A tryptophan at the very end of the target's chain is the most distinctive residue of this binding site, offering a broad aromatic face amid hydrophobic and positively charged side chains. The target is a bacterial MoaD/ThiS family protein, and the binder is a helical minibinder of 87 residues. All structures and effects on binding described here are inferred by computation, not observed in experiments.

Target sequence: MKEVELRYVAHITDITGCLKERYRTDAATLRDLVEELDARYGGFREAFVDPATGQLRWNAMIYYRGRGEVPAAVVDLDRPLGDGAAVTFW

Starting binder sequence: SSEEVEEELSPEELDEILMGLVDEFIEIVEEGGVSKGDIHEVEEDLEKLARLIRELPNSNDPEEVAREIRRLIKRLEDQLERLKRRN

Predicted starting complex, target first:
């Protein structure tokens, strides 16, 4: 079980109702995390996953900041999700 | 002045600046007293900044995109400072 900080910007906050939450999960990758959030809130798979490629939609953005690391834009949804990460969705 | 910015900003530095602005924005909103309209304005500018940063490496006119990035960073800094003072 890992704990991450999830942050939501722009229209994503309309889906979640909050700007930030601490979230406990066993998700191994960002893809698994997106699926969990879709089950919880709805709309995440549609917002972030391109059905043609199975990867991040061209017009979607996710930023990942691992514990003690610099932030980076996510390219591959199958990247590992680390304990203590901050993940920003827009 | 933007002399240091005009000389060079790496993709990592831009991402750090962007996330620093996001961190500050969230902190200000959590303190309270920020209107929904002001939140929306900052969110739109943050999204635009993020998209410009993503566009920069593949732009047909990277100097223009870099100028827009610098302008928007300054605009966001001013917006956030104004919101801080209202609290």
């Amino acid at each position: 079980m890992k704990e991450v900080e999830l942050r939501y910007v722009a229209h994503i906050t309309d889906i979640t109702g909050c700007l930030k939450e601490r979230y406990r999960t066993d998700a191994a990758t960002l893809r698994d995390l997106v699926e969990e959030l879709d089950a919880r809130y709805g709309g995440f798979r549609e917002a972030f996953v391109d059905p043609a490629t199975g990867q991040l939609r061209w017009n979607a953005m996710i930023y990942y900041r691992g514990r003690g690391e610099v932030p980076a834009a996510v390219v591959d949804l199958d990247r590992p999700l680390g304990d203590g990460a901050a993940v920003t969705f827009w | 002045s933007s002399e240091e910015v005009e000389e060079e900003l790496s993709p990592e530095e831009l991402d750090e600046i962007l996330m620093g602005l996001v961190d500050e924005f969230i902190e200000i909103v959590e303190e309270g007293g920020v209107s929904k309209g002001d939140i929306h304005e900052v969110e739109e500018d943050l999204e635009k900044l993020a998209r410009l940063i993503r566009e920069l490496p593949n732009s047909n006119d990277p100097e223009e995109v870099a100028r827009e990035i610098r302008r928007l960073i300054k605009r966001l800094e001013d917006q956030l400072e104004r919101l801080k003072r209202r609290n």

The binder meets the target with helices 2 and 3. Each round mutates the best design so far, called the reference, and is judged against it. Mutations always refer to the binder.

Round 1 makes E43Q in helix 3, which is expected to enhance affinity. Glu43 lies against the target's Val9 and Ala10 and hydrogen-bonds to the Ala10 backbone. Gln43 still touches Ala10 but bonds to the target's Thr13 instead, while binder Phe25 gains contact with target Leu19. A neutral amide may suit this largely nonpolar patch better than a charge. The variant becomes the reference.

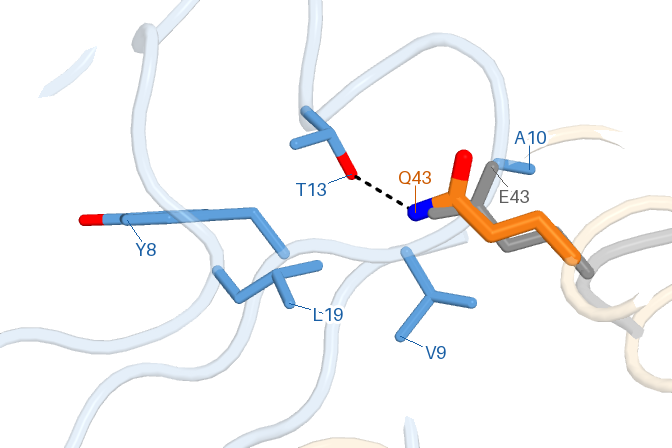
E43Q near target Val9, Ala10 and Thr13, with the old side chain gray, the new one orange and target residues blue. Here and below, any dashes link polar atoms that lie close in one sampled model; only those that persist from model to model count as bonds in the text.

Round 2 combines V22W, Q43I and E47V, and is expected to reduce affinity sharply. In the reference, Val22 and Glu47 touch the target's Trp90, and Gln43 bonds to its Thr13. The variant cannot be placed reliably on the target, so crowding by the new tryptophan is only a guess.

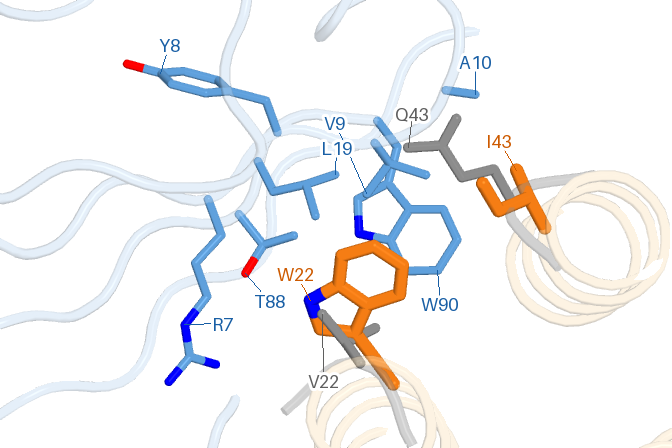
V22W and Q43I with target Val9, Ala10 and Trp90.

Round 3 brings F25V, L46A and E47M, with a large reduction in affinity expected. Val25 loses the hold that phenylalanine has on target Leu19. Ala46 still touches target Trp90, and Met47 adds target Met61 to its neighbors. The two smaller side chains probably bury less surface, though the mutations' effects cannot be separated.

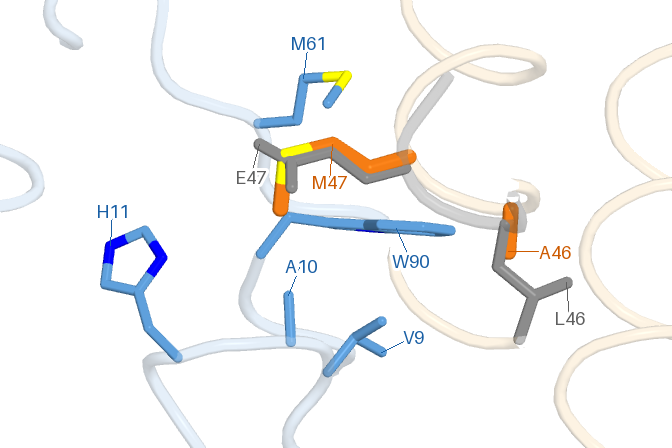
E47M and L46A with target Ala10, Met61 and Trp90.

In round 4, A50M in helix 3 is expected to leave affinity about the same. Like alanine, methionine rests on the target's Met61 and Trp90, while binder Arg51 loses touch with Met61. The longer side chain finds no new partner, and the reference keeps Ala50.

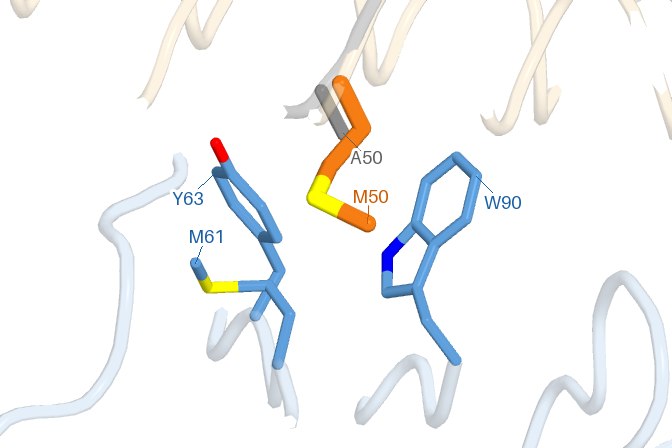
A50M beside target Met61, Tyr63 and Trp90.

Round 5 tries A50W, which is expected to reduce affinity greatly. The ring adds contact with target Asn59, but binder Arg51 loses its hydrogen bond to that residue's backbone and its contact with target Met61. Binder Phe25 also leaves target Leu19. A loss on the other helix suggests that the rigid ring shifts the whole binder.

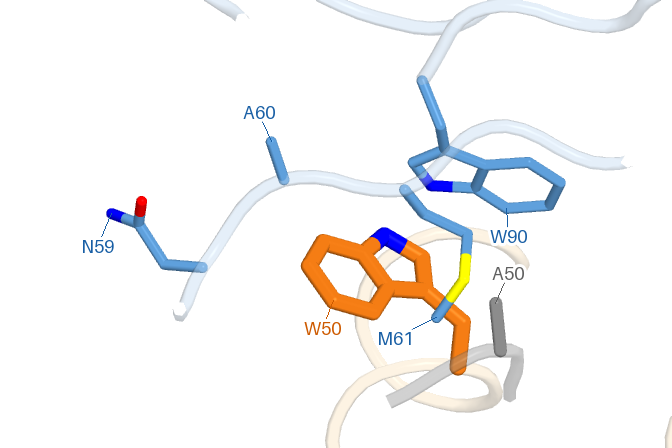
A50W beside target Asn59, Met61 and Trp90.

Round 6 joins D23T, F25K and Q43S, and expected affinity falls steeply. Asp23 in helix 2 forms salt bridges with the target's Arg7 and Arg65, whereas threonine only hydrogen-bonds to Arg7. Neither Lys25 nor Ser43 engages the target steadily, and binder Asp15 loses its bond to target Tyr63. Charge pairing and packing both appear to suffer.

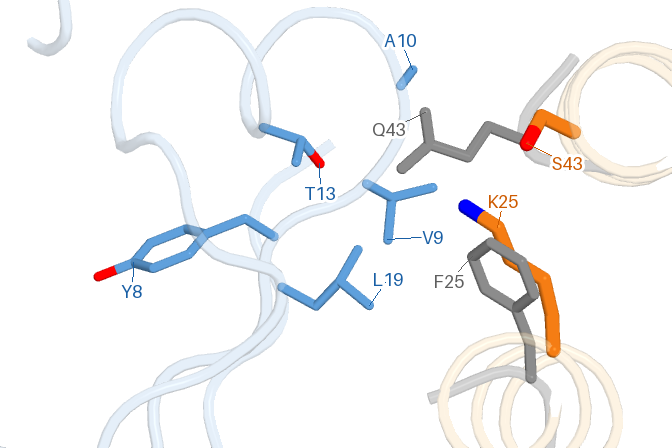
Q43S and F25K with target Ala10, Thr13 and Leu19.

The mutations of round 7, D23W, L46M and R54I, are expected to reduce affinity severely. They remove the charge that pairs with the target's arginines, alter a contact with its Trp90, and delete the side chain that bonds to its Trp58 and Ala60 backbone. No dependable bound arrangement emerges to show which matters most.

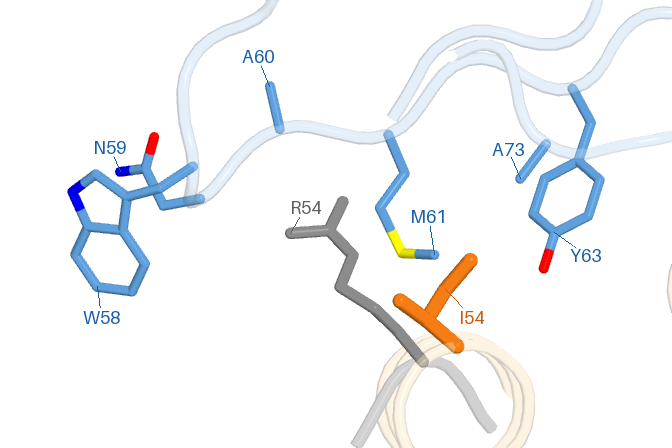
R54I near target Trp58, Ala60 and Met61.

Round 8 places D15Y in helix 2 and is expected to reduce affinity. Tyrosine keeps contact with the target's Tyr63 and Pro71 and reaches Ala72, but gives up aspartate's hydrogen bond to Tyr63. Binder Met19 leaves target Trp90, and binder Asp23 approaches the like charge of target Glu5. These costs seem to outweigh new contacts between binder Ala50 and target Tyr63.

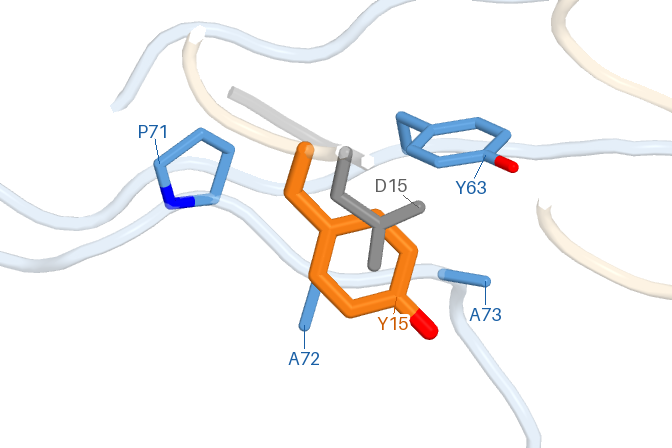
D15Y beside target Tyr63, Pro71 and Ala72.

With A50L, round 9 is expected to reduce affinity. Leucine adds target Tyr63 to alanine's partners, but binder Arg51 lets go of target Asn59 and Met61, and binder Gln43 of target Ala10. Space at position 50 seems limited: flexible methionine can adapt, while branched leucine and bulky tryptophan disturb more of the interface.

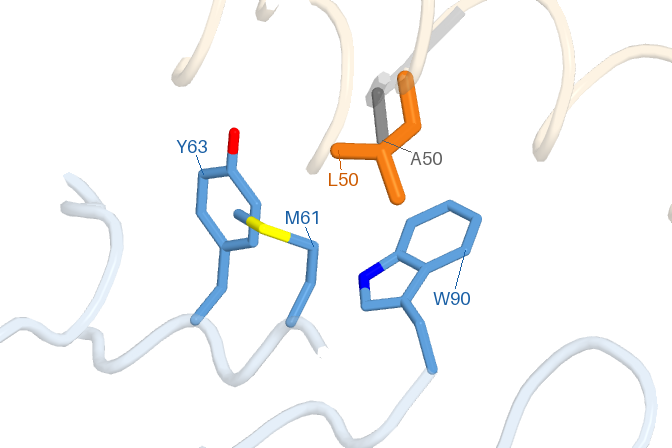
A50L beside target Met61, Tyr63 and Trp90.

Round 10 makes D15E, Q43E and R51Q, for a large expected reduction in affinity. Glu15 touches target Tyr63 without aspartate's hydrogen bond, and Gln51 lacks arginine's hold on target Asn59 and Met61. Restoring Glu43 undoes round 1, and the contacts with target Thr13 and Leu19 gained there disappear.

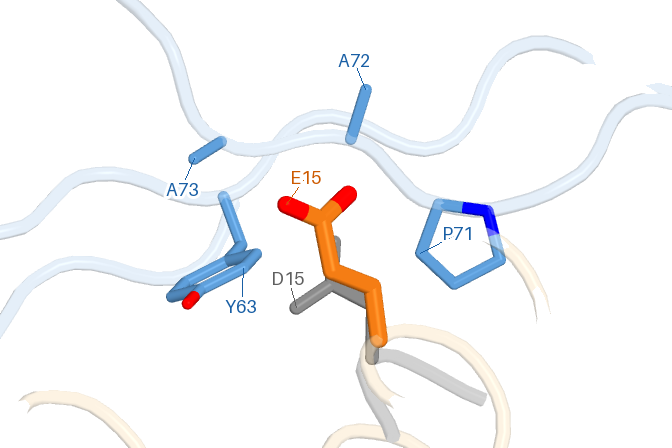
D15E beside target Tyr63 and Pro71.

In round 11, E16R, V22L and I53M are expected to reduce affinity markedly. Arg16 stays on target Val70 but loses Pro71, and Leu22 meets target Val9 and Thr88 in place of Trp90. Position 53 only grazes target Tyr63 either way. Leaving the tryptophan may be costly, as may adding positive charge near an arginine-bearing surface.

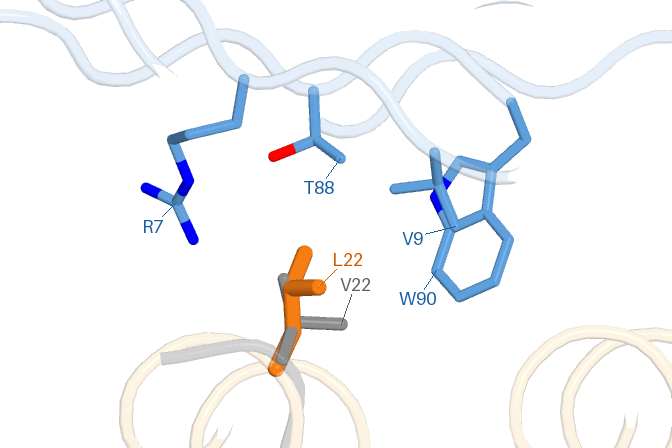
V22L among target Val9, Thr88 and Trp90.

Round 12 introduces E16Y, L18F and L46Y, and much lower affinity is expected. Positions 18 and 46 keep their partners, while Tyr16 loses target Val70. Although binder Asp15 gains contacts with target Ala72 and Ala73, binder Met19 and Val22 come off target Trp90, and Ala50 off target Met61. The larger rings may prop the surfaces apart.

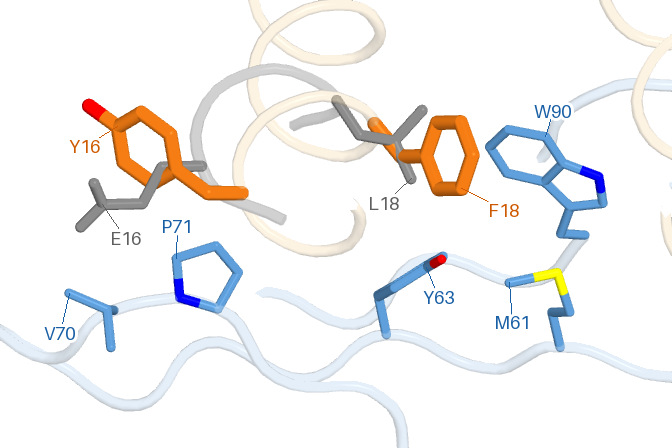
L18F and E16Y with target Tyr63, Val70, Pro71 and Trp90.

Round 13 combines M19I, E44L and E47L, which together are expected to enhance affinity. Ile19 keeps methionine's contacts with target Tyr63 and Pro71 but not Trp90. Position 44 has no lasting partner before or after, and Leu47 touches target Ala10 and Trp90 just as glutamate does. Binder Arg51 releases target Asn59 and Met61. The contacts alone do not explain the gain, though leucine plausibly suits that nonpolar surface better than a carboxylate. All three mutations pass into the new reference.

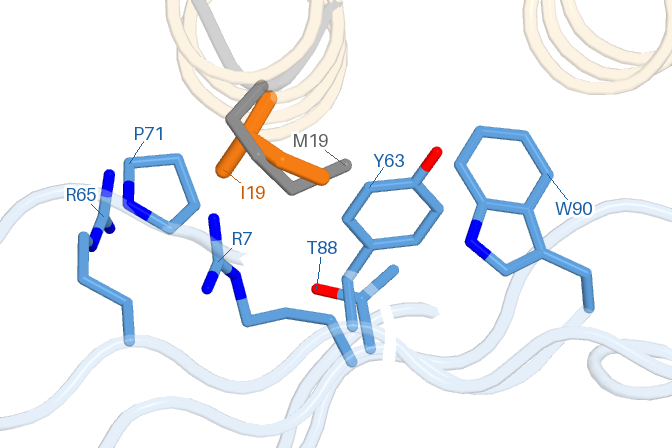
M19I among target Tyr63, Pro71 and Trp90.

Round 14 tests R54Q in helix 3, with little change in affinity expected. Glutamine keeps contact with target Met61 but loses arginine's bonds to the Trp58 and Ala60 backbone. Binder Arg51 regains target Asn59 and Met61, which may compensate. The reference retains Arg54.

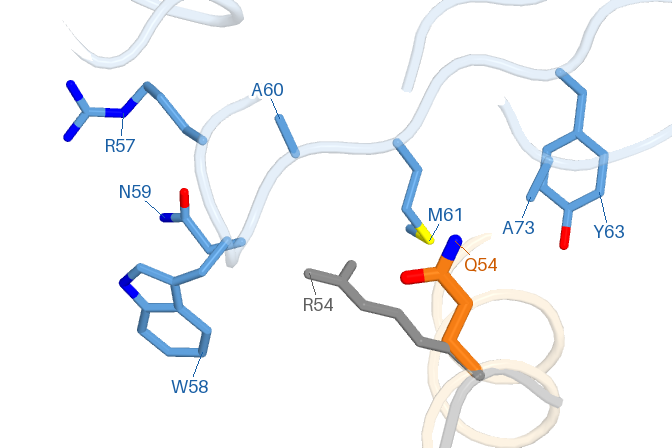
R54Q near target Trp58, Asn59, Ala60 and Met61.

In round 15, I19M, I26L and R54K are expected to keep affinity roughly level. Met19 recovers target Trp90, Leu26 trades target Lys20 for target Leu19, and Lys54 bonds to the target backbone at Trp58 but no longer at Ala60. Gains and losses may cancel, and none of these mutations is kept.

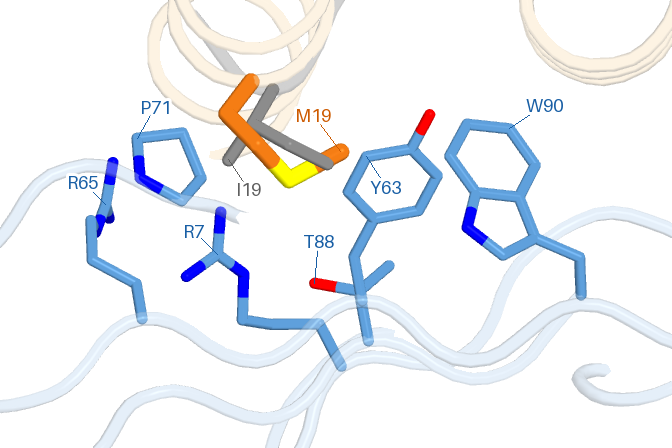
I19M among target Tyr63, Pro71 and Trp90.

Round 16 makes R85A, and expected affinity is essentially unchanged. This helix 4 position has no persistent contact with the target as either residue, which probably explains its indifference. The reference stands.

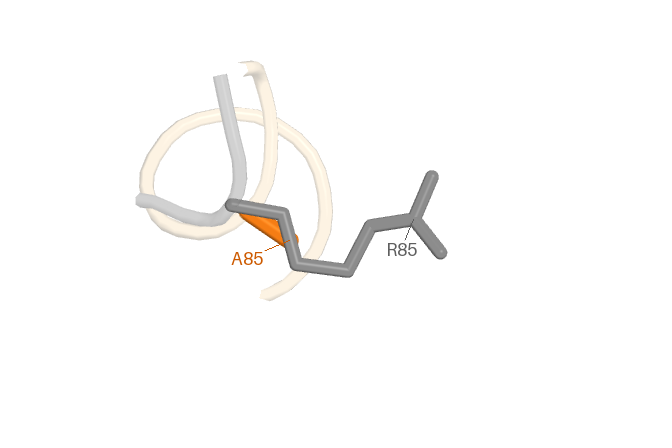
R85A, with no target residue near enough to draw.

Round 17 tries L46K in helix 3, which is expected to reduce affinity drastically. Leu46 lies against target Trp90, and with lysine there the binder has no trustworthy modelled position. The likely reason is the cost of burying a charge in a hydrophobic contact.

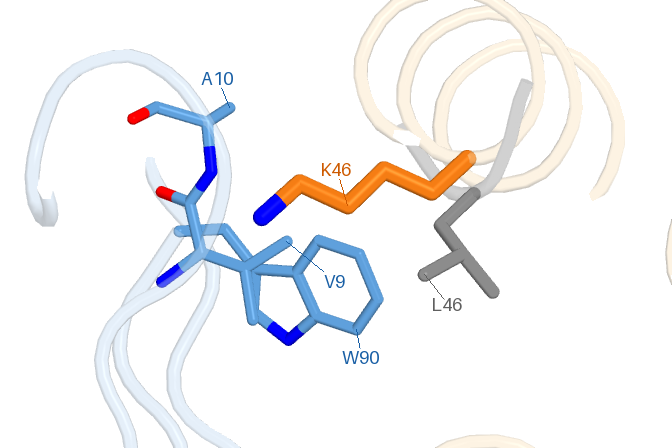
L46K laid onto the reference's pose, near target Val9, Ala10 and Trp90.

Round 18 groups E13Q, H40M and A50M, and affinity is expected to hold about steady. Positions 13 and 40 remain without stable partners on the target. Met50 again meets target Met61 and Trp90, while binder Leu47 loses Trp90 and binder Arg54 loses its bonds to the target backbone. The contacts do not show why these losses are tolerated, and the reference stays.

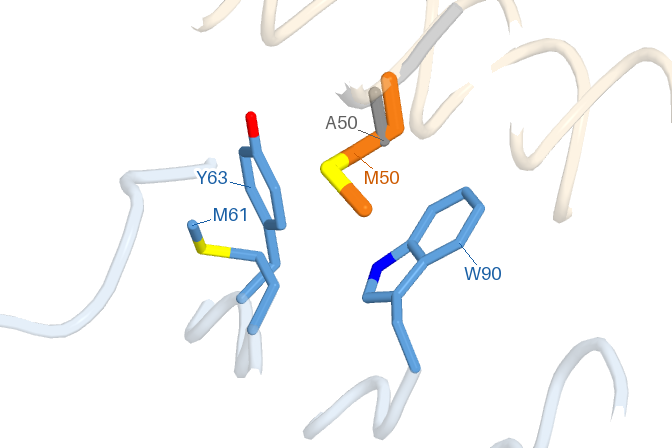
A50M with target Met61, Tyr63 and Trp90.

The best design is that of round 13, carrying M19I, E43Q, E44L and E47L. Together these are expected to enhance affinity greatly over the start, and the interface is predicted with confidence.

Final binder sequence: SSEEVEEELSPEELDEILIGLVDEFIEIVEEGGVSKGDIHEVQLDLLKLARLIRELPNSNDPEEVAREIRRLIKRLEDQLERLKRRN

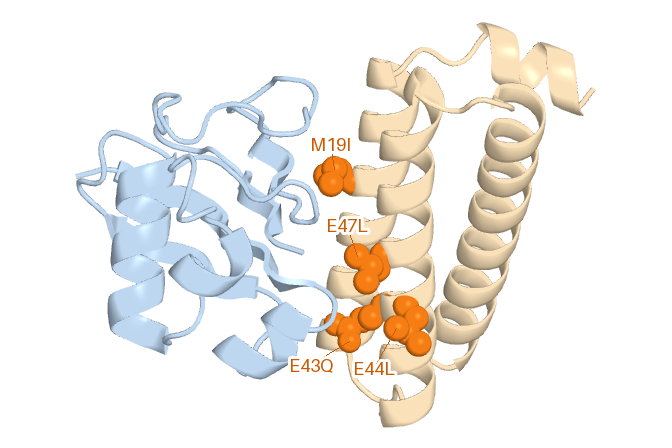
The whole final complex, with the target pale blue, the binder pale orange and the side chains changed from the start as orange spheres.

For this target, the predictions favor surrounding its Trp90 with aliphatic side chains of modest size: the binder's Leu18, Val22, Leu46, Leu47 and Ala50. Binder Ile19 extends this surface onto target Tyr63 and Pro71, while Phe25 and Val29 cover target Leu19. Around that core, the favored design pairs binder Asp23 with target Arg7 and Arg65, Glu30 with target Lys20, Asp15 with target Tyr63, and a neutral Gln43 with target Thr13. Binder position 54 is more forgiving, and position 50 tolerates methionine.

The predictions argue against lysine at binder position 46, leucine or tryptophan at 50, and tyrosine at 15. Less certainly, because the mutations come in groups, they also disfavor aromatic rings at 18, 22 or 46 and the loss of Asp23 or Phe25.